# Side-chain replacements in a nanobody against an EthD domain-containing protein

The target is an EthD domain-containing protein from Chloroflexota.

Target sequence: MQKLVFVLQLRDDMGREEALRYWREAHGPIACKLPGLKKYVQDHATAALEGDLQFGGVAELWFDSREALESALASPEWRATLADVPNFAVLERSWGALVDEVAVV

Starting nanobody, numbered sequentially along the chain: QVQLQESGGGLVQAGGSLRLSCAASGSTSSIIEMGWYRQAPGKEREFVAAIFPFNLTYYADSVKGRFTISRDNAKNTVYLQMNSLKPEDTAVYYCAVFTTPNTVDPYWGQGTQVTVSS

Co-folded model of the target and the binder:
């Protein structure tokens, strides 16, 4: 399994509930069209353990193999997904990584 | 509209280094991906490296650990640092830039020749 993780910063000019609703209801279906995508999870941040919330949420995307991930990154669906992000989040203040998922339990 | 200007190609001996540059101008606020592809004689154009939003980078296996893609957002310029070059890296290298709203067709640079002698 190959996994992408994104930490998203929501737009400052939208209400938090509005941005999260867009992410779930409008953006989610767009991202689900990625070729080879096996699982997609949105983690909507609800409360900080300390201080103020520092981000809007985390997107997690699973692919069966490196080849499947590479195909998705080369696809028009990936680019359509990226093009939609500014409707609810700020790309310049968000992060992404390829990760190895290690199940400890 | 986006215009691309590539530079930095040339002739280098195996084990050497080159740094490619691609400066984007025009409607650059719509850029969602910058990257490099290459085409050797008689072969299809192949992916080399890309830099996405979130500073996410991705590399073809054949270049991992040897090539580094980076970006200067203020100059809308993408770079490819190519180290430990091999004769197999000989190709025309193309800058590619994807923009909104047409996310299917990239803008291509004119290409820059990289030749690695043994």
């Amino acid at each position: 399994m190959q996994k992408l993780v994104f930490v998203l910063q929501l737009r400052d000019d939208m209400g938090r509930e509005e941005a999260l609703r867009y992410w779930r209801e409008a953006h989610g279906p767009i991202a689900c069209k990625l070729p080879g995508l096996k699982k997609y999870v949105q983690d909507h941040a609800t409360a900080a353990l300390e201080g103020d919330l520092q981000f809007g949420g985390v997107a997690e995307l699973w692919f069966d193999s490196r080849e499947a991930l590479e195909s998705a990154l080369a696809s028009p669906e990936w680019r359509a997904t990226l093009a939609d992000v500014p409707n609810f989040a700020v790309l310049e203040r968000s992060w992404g990584a390829l990760v190895d998922e290690v199940a400890v339990v | 509209q986006v215009q691309l200007q590539e530079s930095g190609g040339g002739l280098v001996q195996a084990g050497g280094s080159l740094r490619l540059s691609c400066a984007a101008s025009g409607s650059t606020s719509s850029i969602i991906e910058m990257g490099w592809y290459r085409q050797a004689p008689g072969k299809e154009r192949e992916f080399v490296a890309a830099i996405f939003p979130f500073n996410l980078t991705y590399y073809a296996d054949s270049v991992k650990g040897r090539f580094t893609i980076s970006r200067d957002n203020a100059k809308n310029t993408v770079y490819l640092q190519m180290n430990s070059l091999k004769p197999e890296d000989t190709a025309v290298y193309y800058c590619a830039v994807f923009t909104t709203p047409n996310t299917v067709d990239p803008y291509w640079g004119q290409g820059t020749q990289v030749t690695v002698s043994s």

All structures and binding outcomes described here are computed predictions, not measurements.

## E33→K, P53→N and F54→T

In this design, E33→K, P53→N and F54→T are predicted to render the binder far less sticky than the starting nanobody, which remains the running best. Originally, E33 forms a salt bridge with target R79, while P53 and F54 in CDR2 meet a hydrophobic patch including target F6, L82 and L91. The variant cannot be placed reliably. Charge repulsion and loss of the aromatic ring are plausible but inseparable causes.

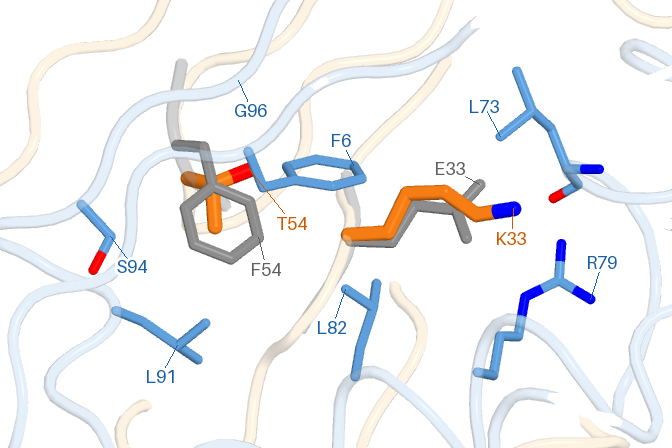
F54→T and E33→K are laid onto the earlier pose near target F6, R79 and L91, with old side chains gray, new ones orange and target residues blue. Throughout, dashed lines are the polar contacts of just the one model drawn; the discussion ignores those that don't recur across predictions.

## T103→W

Should the binder carry T103→W, its predicted affinity holds about steady. Threonine at this CDR3 position touches target R79, and tryptophan extends along the helix to A80 and A83. Lost contacts elsewhere, including binder P53 with target L91, may offset the added surface. The replacement is not retained.

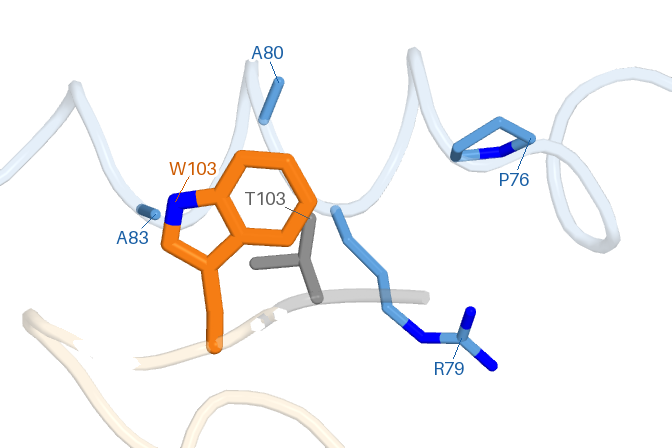
T103→W is shown beside target P76, R79, A80 and A83.

## F98→H

The modelled effect of F98→H on binding, judged against the running best, is neutral. Both rings lie against target R79, and histidine adds a hydrogen bond to it. That bond may only repay the cost of taking polar groups out of water. The binder keeps F98.

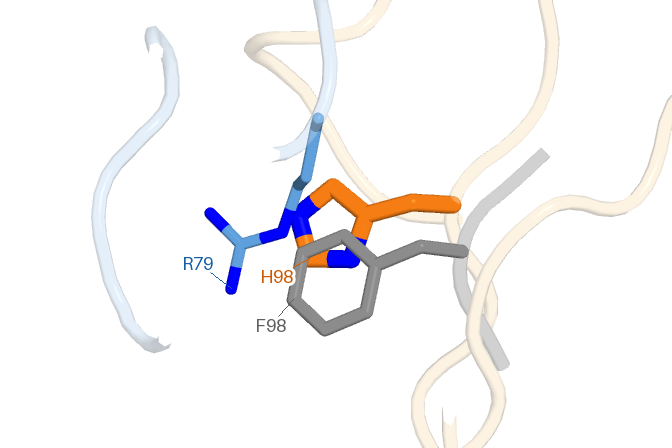
F98→H is shown beside target R79.

## F52→Q

With F52→Q, the binder is expected to bind more strongly. Phenylalanine rests against target L73 and W78, whereas glutamine hydrogen-bonds to the L73 backbone and to W78 while touching L82. The amide probably satisfies polar groups within this otherwise hydrophobic surface, which a phenyl ring cannot do. This design becomes the running best.

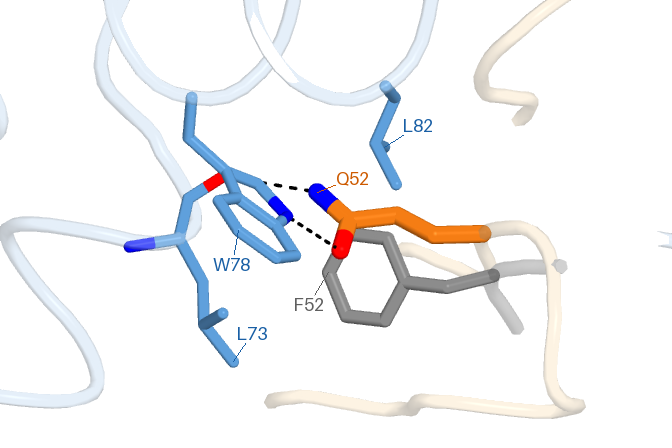
F52→Q is shown among target L73, W78 and L82.

## P53→E, F54→I and F98→Y

Together, P53→E, F54→I and F98→Y make the binder much less sticky in the prediction, and none is kept. Glutamate loses proline's contact with target L82 and only grazes L91. Isoleucine reaches target F6, L82 and L91 but gives up S94, W95 and G96. Tyrosine stays against target R79, so the CDR2 replacements are the likelier causes.

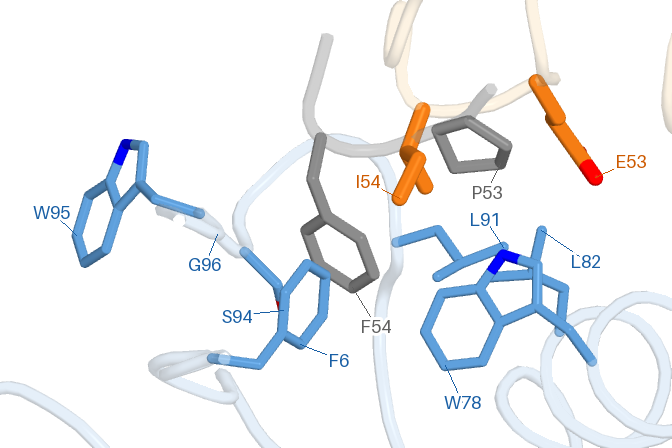
F54→I and P53→E are shown near target F6, L82, L91 and W95.

## I32→V, F54→W and Y58→W

Should the binder carry I32→V, F54→W and Y58→W, its computed affinity falls. Binder position 32 shifts from target R79 to A83. W54 gains target L82 and a hydrogen bond to the S94 backbone but loses G96, and W58 loses target A74. The salt bridge between binder K64 and target E70 also disappears. This design alone cannot apportion the decline, and it is set aside.

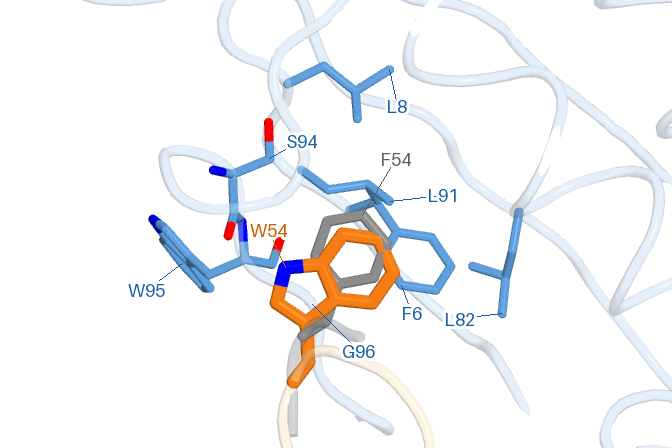
F54→W is shown among target F6, L82, L91, S94 and W95.

## I32→V

The predicted effect of I32→V alone is neutral. The shorter CDR1 side chain again trades target R79 for A83, apparently an even exchange along the helix. This suggests that the preceding decline involves one or both tryptophans. The binder keeps I32.

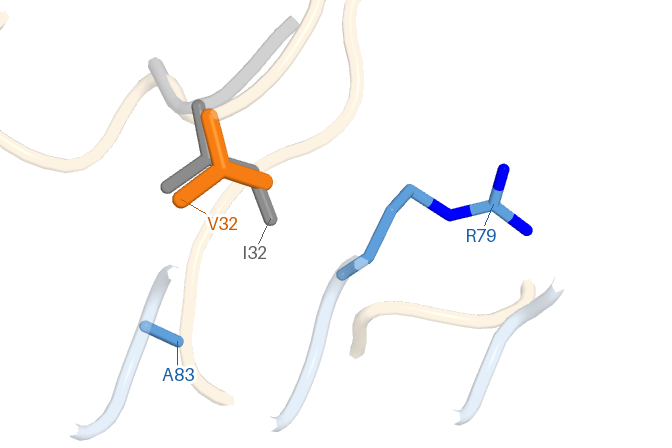
I32→V is shown beside target R79 and A83.

## P53→M

If edited by P53→M, the binder is predicted to bind less strongly. Proline touches target L82 and L91, while methionine retains only L91, and a new hydrogen bond from binder Y58 to target R79 does not compensate. A long, flexible side chain may fit this site less well than a compact one. The running best is unchanged.

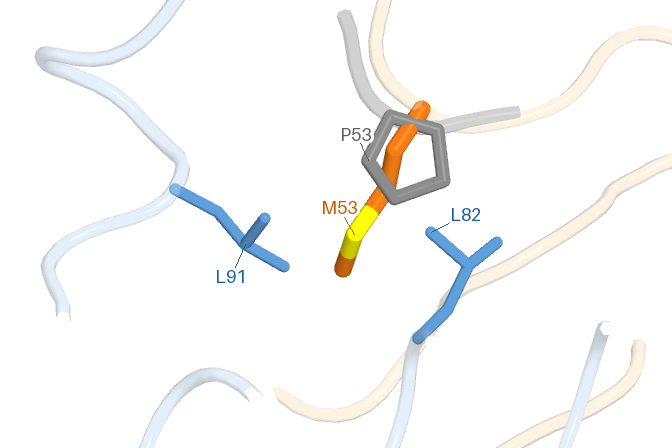
P53→M is shown beside target L82 and L91.

## F98→M

In this design, F98→M leaves the modelled binder about as sticky as the running best. Methionine lies against target R79 as phenylalanine does, so the contact does not appear to require an aromatic ring. The replacement is not carried forward.

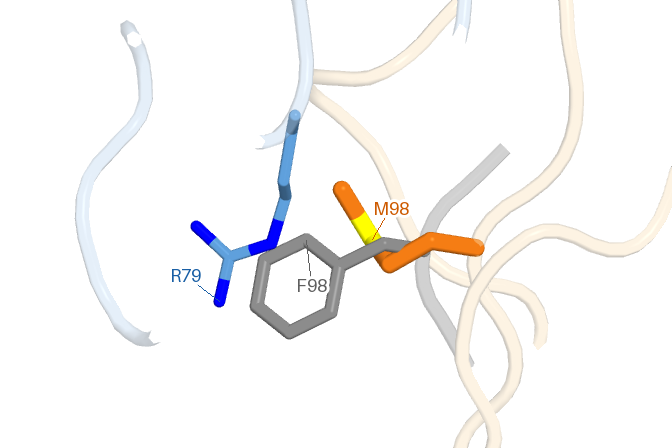
F98→M is shown against target R79.

## Y59→R

With Y59→R, the binder's expected affinity holds roughly steady. Neither side chain makes a persistent contact with the target, which probably explains why the added charge matters little. The binder retains Y59.

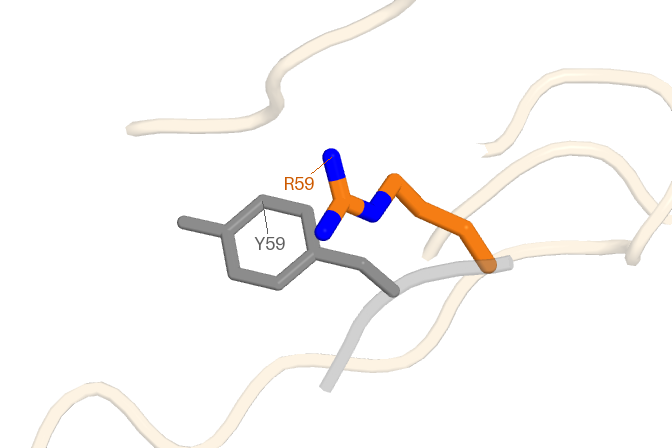
Y59→R is shown with no target residue near enough to draw.

## F54→H

The computed effect of F54→H on binding is a large reduction. Histidine hydrogen-bonds to the backbone of target L91 and S94 but loses phenylalanine's contacts with F6, W95 and G96. Binder P53 also separates from target L82. Polar bonds appear to be a poor substitute for hydrophobic packing here, and F54 stays.

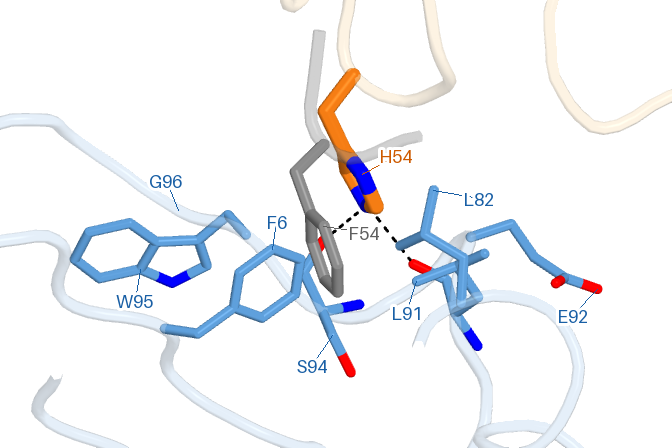
F54→H is shown among target F6, L91, S94, W95 and G96.

## I32→K, F54→Y and F98→Y

A binder edited by I32→K, F54→Y and F98→Y is predicted to bind far less strongly. No dependable pose emerges, so only the old contacts offer clues. Lysine would bring positive charge near target R79, and Y54 would introduce a hydroxyl into the hydrophobic patch around target F6. Either could be costly, and the design is dropped.

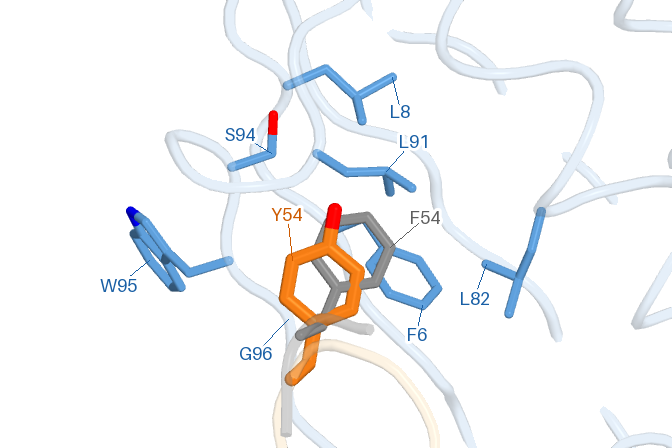
F54→Y is shown near target F6, L8, L82 and L91.

## Y58→L

In the prediction, Y58→L renders the binder stickier toward the target. Tyrosine spans target E70, L73 and A74, whereas leucine touches only L73 and A74. A smaller aliphatic side chain may match these nonpolar helix residues without crowding the glutamate. This design, carrying Q52 and L58, becomes the running best.

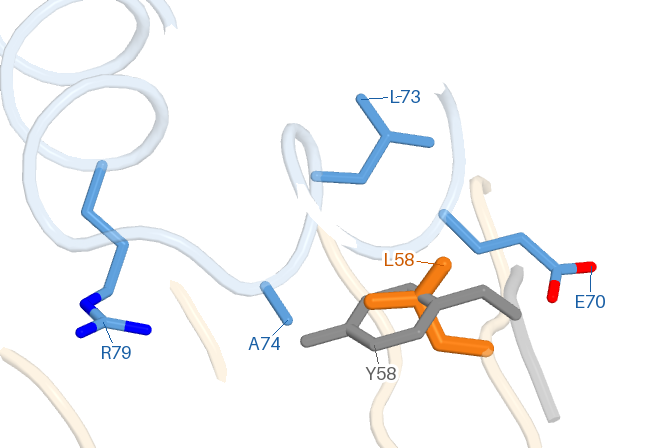
Y58→L is shown beside target E70, L73, A74 and R79.

## F98→Y

Should the binder carry F98→Y, its modelled affinity stays about the same. Tyrosine preserves the contact with target R79, and its hydroxyl adds no new interaction. It is therefore an unlikely cause of the earlier declines in designs that contain it. The running best keeps F98.

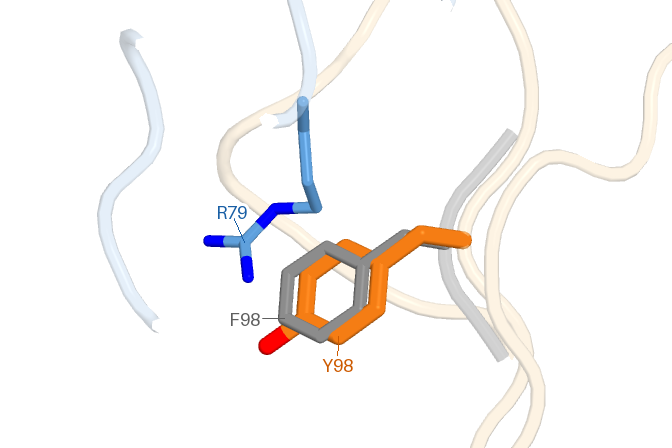
F98→Y is shown against target R79.

## L58→P

Judged against the running best, the predicted effect of L58→P is a reduction in binding. Proline retains target L73 but loses A74. Other contacts rearrange: binder F47 picks up target A74, while binder T103 loses target A80 and its hydrogen bond to the P76 backbone. Proline's short reach or constrained backbone may shift how the binder sits. L58 stays.

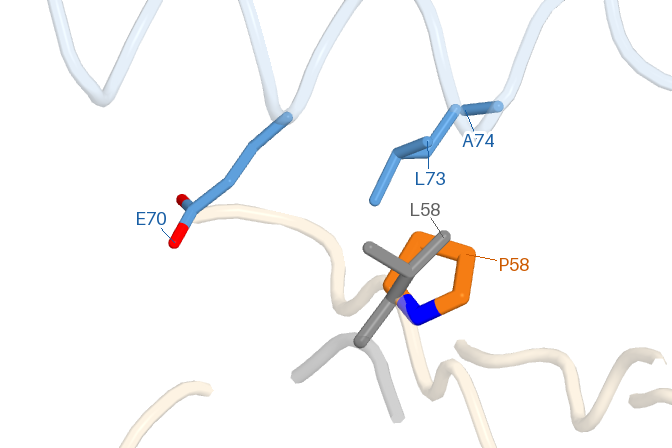
L58→P is shown beside target E70, L73 and A74.

## I32→D, L56→E and L58→W

With I32→D, L56→E and L58→W, the binder is expected to bind much more weakly, and its placement is uncertain. In the running best, I32 touches target R79 and A83, L56 touches target F6 and W78, and L58 touches target L73 and A74. Charge or bulk at these largely nonpolar contacts could each be responsible. None of the replacements is kept.

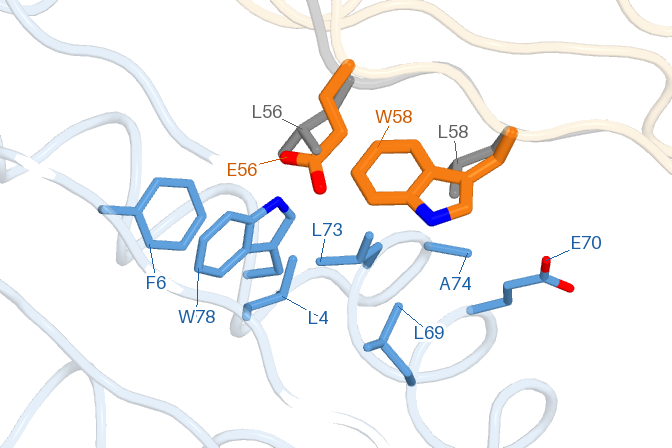
L58→W and L56→E are laid onto the earlier pose near target F6, L73, A74 and W78.

## F54→W

On its own, F54→W makes the modelled binder less sticky. Tryptophan keeps phenylalanine's contacts with target F6, L82, L91, S94 and W95 and adds hydrogen bonds to the L91 and S94 backbone. These local contacts do not explain the decline. Binder T103 loses its hydrogen bond to target P76, hinting that the larger ring displaces the binder. F54 is retained.

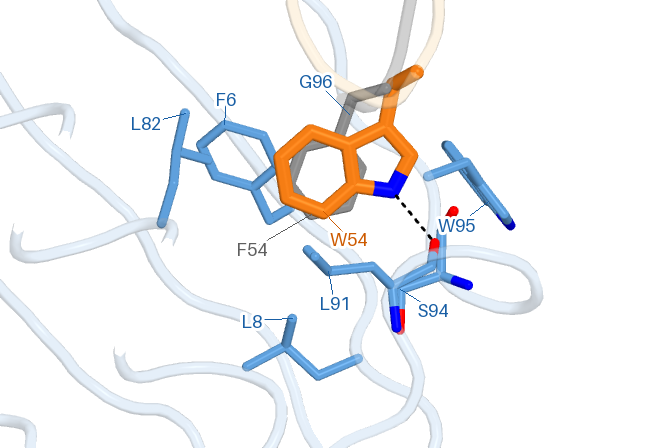
F54→W is shown among target F6, L82, L91, S94 and W95.

## L56→W

Should the binder carry L56→W, its predicted affinity falls sharply. Leucine contacts target F6 and W78, whereas tryptophan lies against L73 and L98. Binder Q52 also loses target L82, and binder P53 loses target L91. The indole seems too bulky for leucine's place and may unsettle the rest of CDR2. L56 stays.

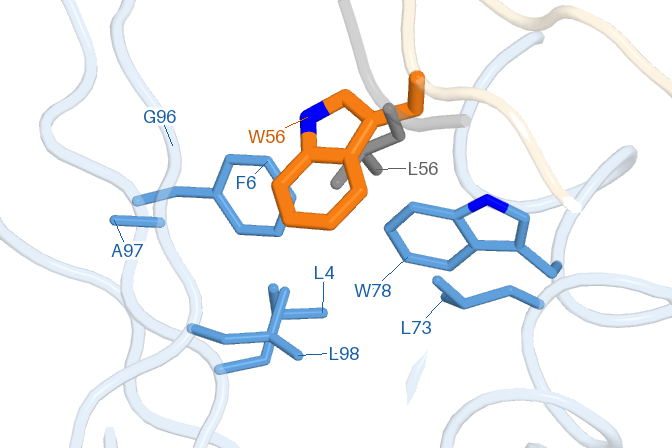
L56→W is shown near target F6, L73, W78 and L98.

## P53→S, P101→S and T103→W

The computed effect of P53→S, P101→S and T103→W on binding is an improvement. S53 preserves proline's contacts with target L82 and L91, and binder position 101 has no persistent target contact before or after. W103 gives up threonine's hydrogen bonds to target P76 and R79 but covers R79, A80 and now A83.

Elsewhere, binder I32 gains target L82 as binder Q52 loses it, and binder L56 and T100 gain target L73 and P86, respectively. Broader coverage of the helices may account for the gain. However, T103→W alone is neutral in the starting nanobody and neither serine is tested separately, so no single replacement can be credited. All three are carried forward.

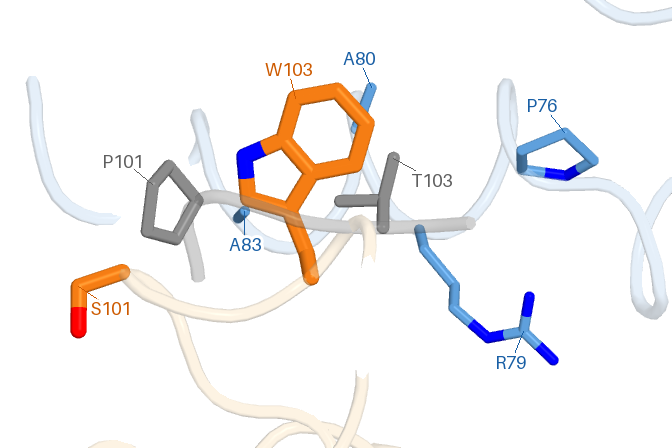
T103→W and P101→S are shown with target P76, R79, A80 and A83.

## F52→Q, P53→S, Y58→L, P101→S and T103→W together

The best design overall combines these five replacements. It is predicted to bind far more strongly than the starting nanobody, and its interface is modelled with confidence.

Final sequence: QVQLQESGGGLVQAGGSLRLSCAASGSTSSIIEMGWYRQAPGKEREFVAAIQSFNLTLYADSVKGRFTISRDNAKNTVYLQMNSLKPEDTAVYYCAVFTTSNWVDPYWGQGTQVTVSS

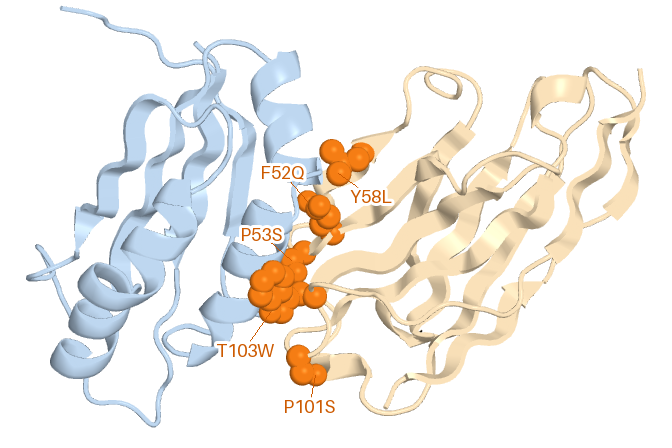
The final complex is shown with the target pale blue, the binder pale orange and side chains that differ from the start as orange spheres.

The predictions favor an interface built around CDR2. Binder position 54 does best with phenylalanine, set against target F6, L82, L91, S94 and W95. Leucines suit positions 56 and 58, where together they cover target L73, A74 and W78. Position 52 benefits from glutamine, which hydrogen-bonds to target W78 and the L73 backbone. Position 53 appears to prefer a compact residue, proline or serine, beside target L82 and L91.

CDR1 and CDR3 cover the helix bearing target R79. The favored designs keep binder E33 in a salt bridge with that arginine, although its contribution is not isolated, and an aliphatic residue at position 32. Binder position 98 accepts phenylalanine, histidine, methionine or tyrosine, and position 103 has room for tryptophan.

The predictions disfavor tryptophan at binder positions 54 and 56, histidine at 54, methionine at 53 and proline at 58. Designs that put new charges at contact positions also fare poorly, though always alongside other replacements. An added hydrogen bond is not sufficient in itself: the modelled target favors polar contacts that leave a well-fitted hydrophobic center intact.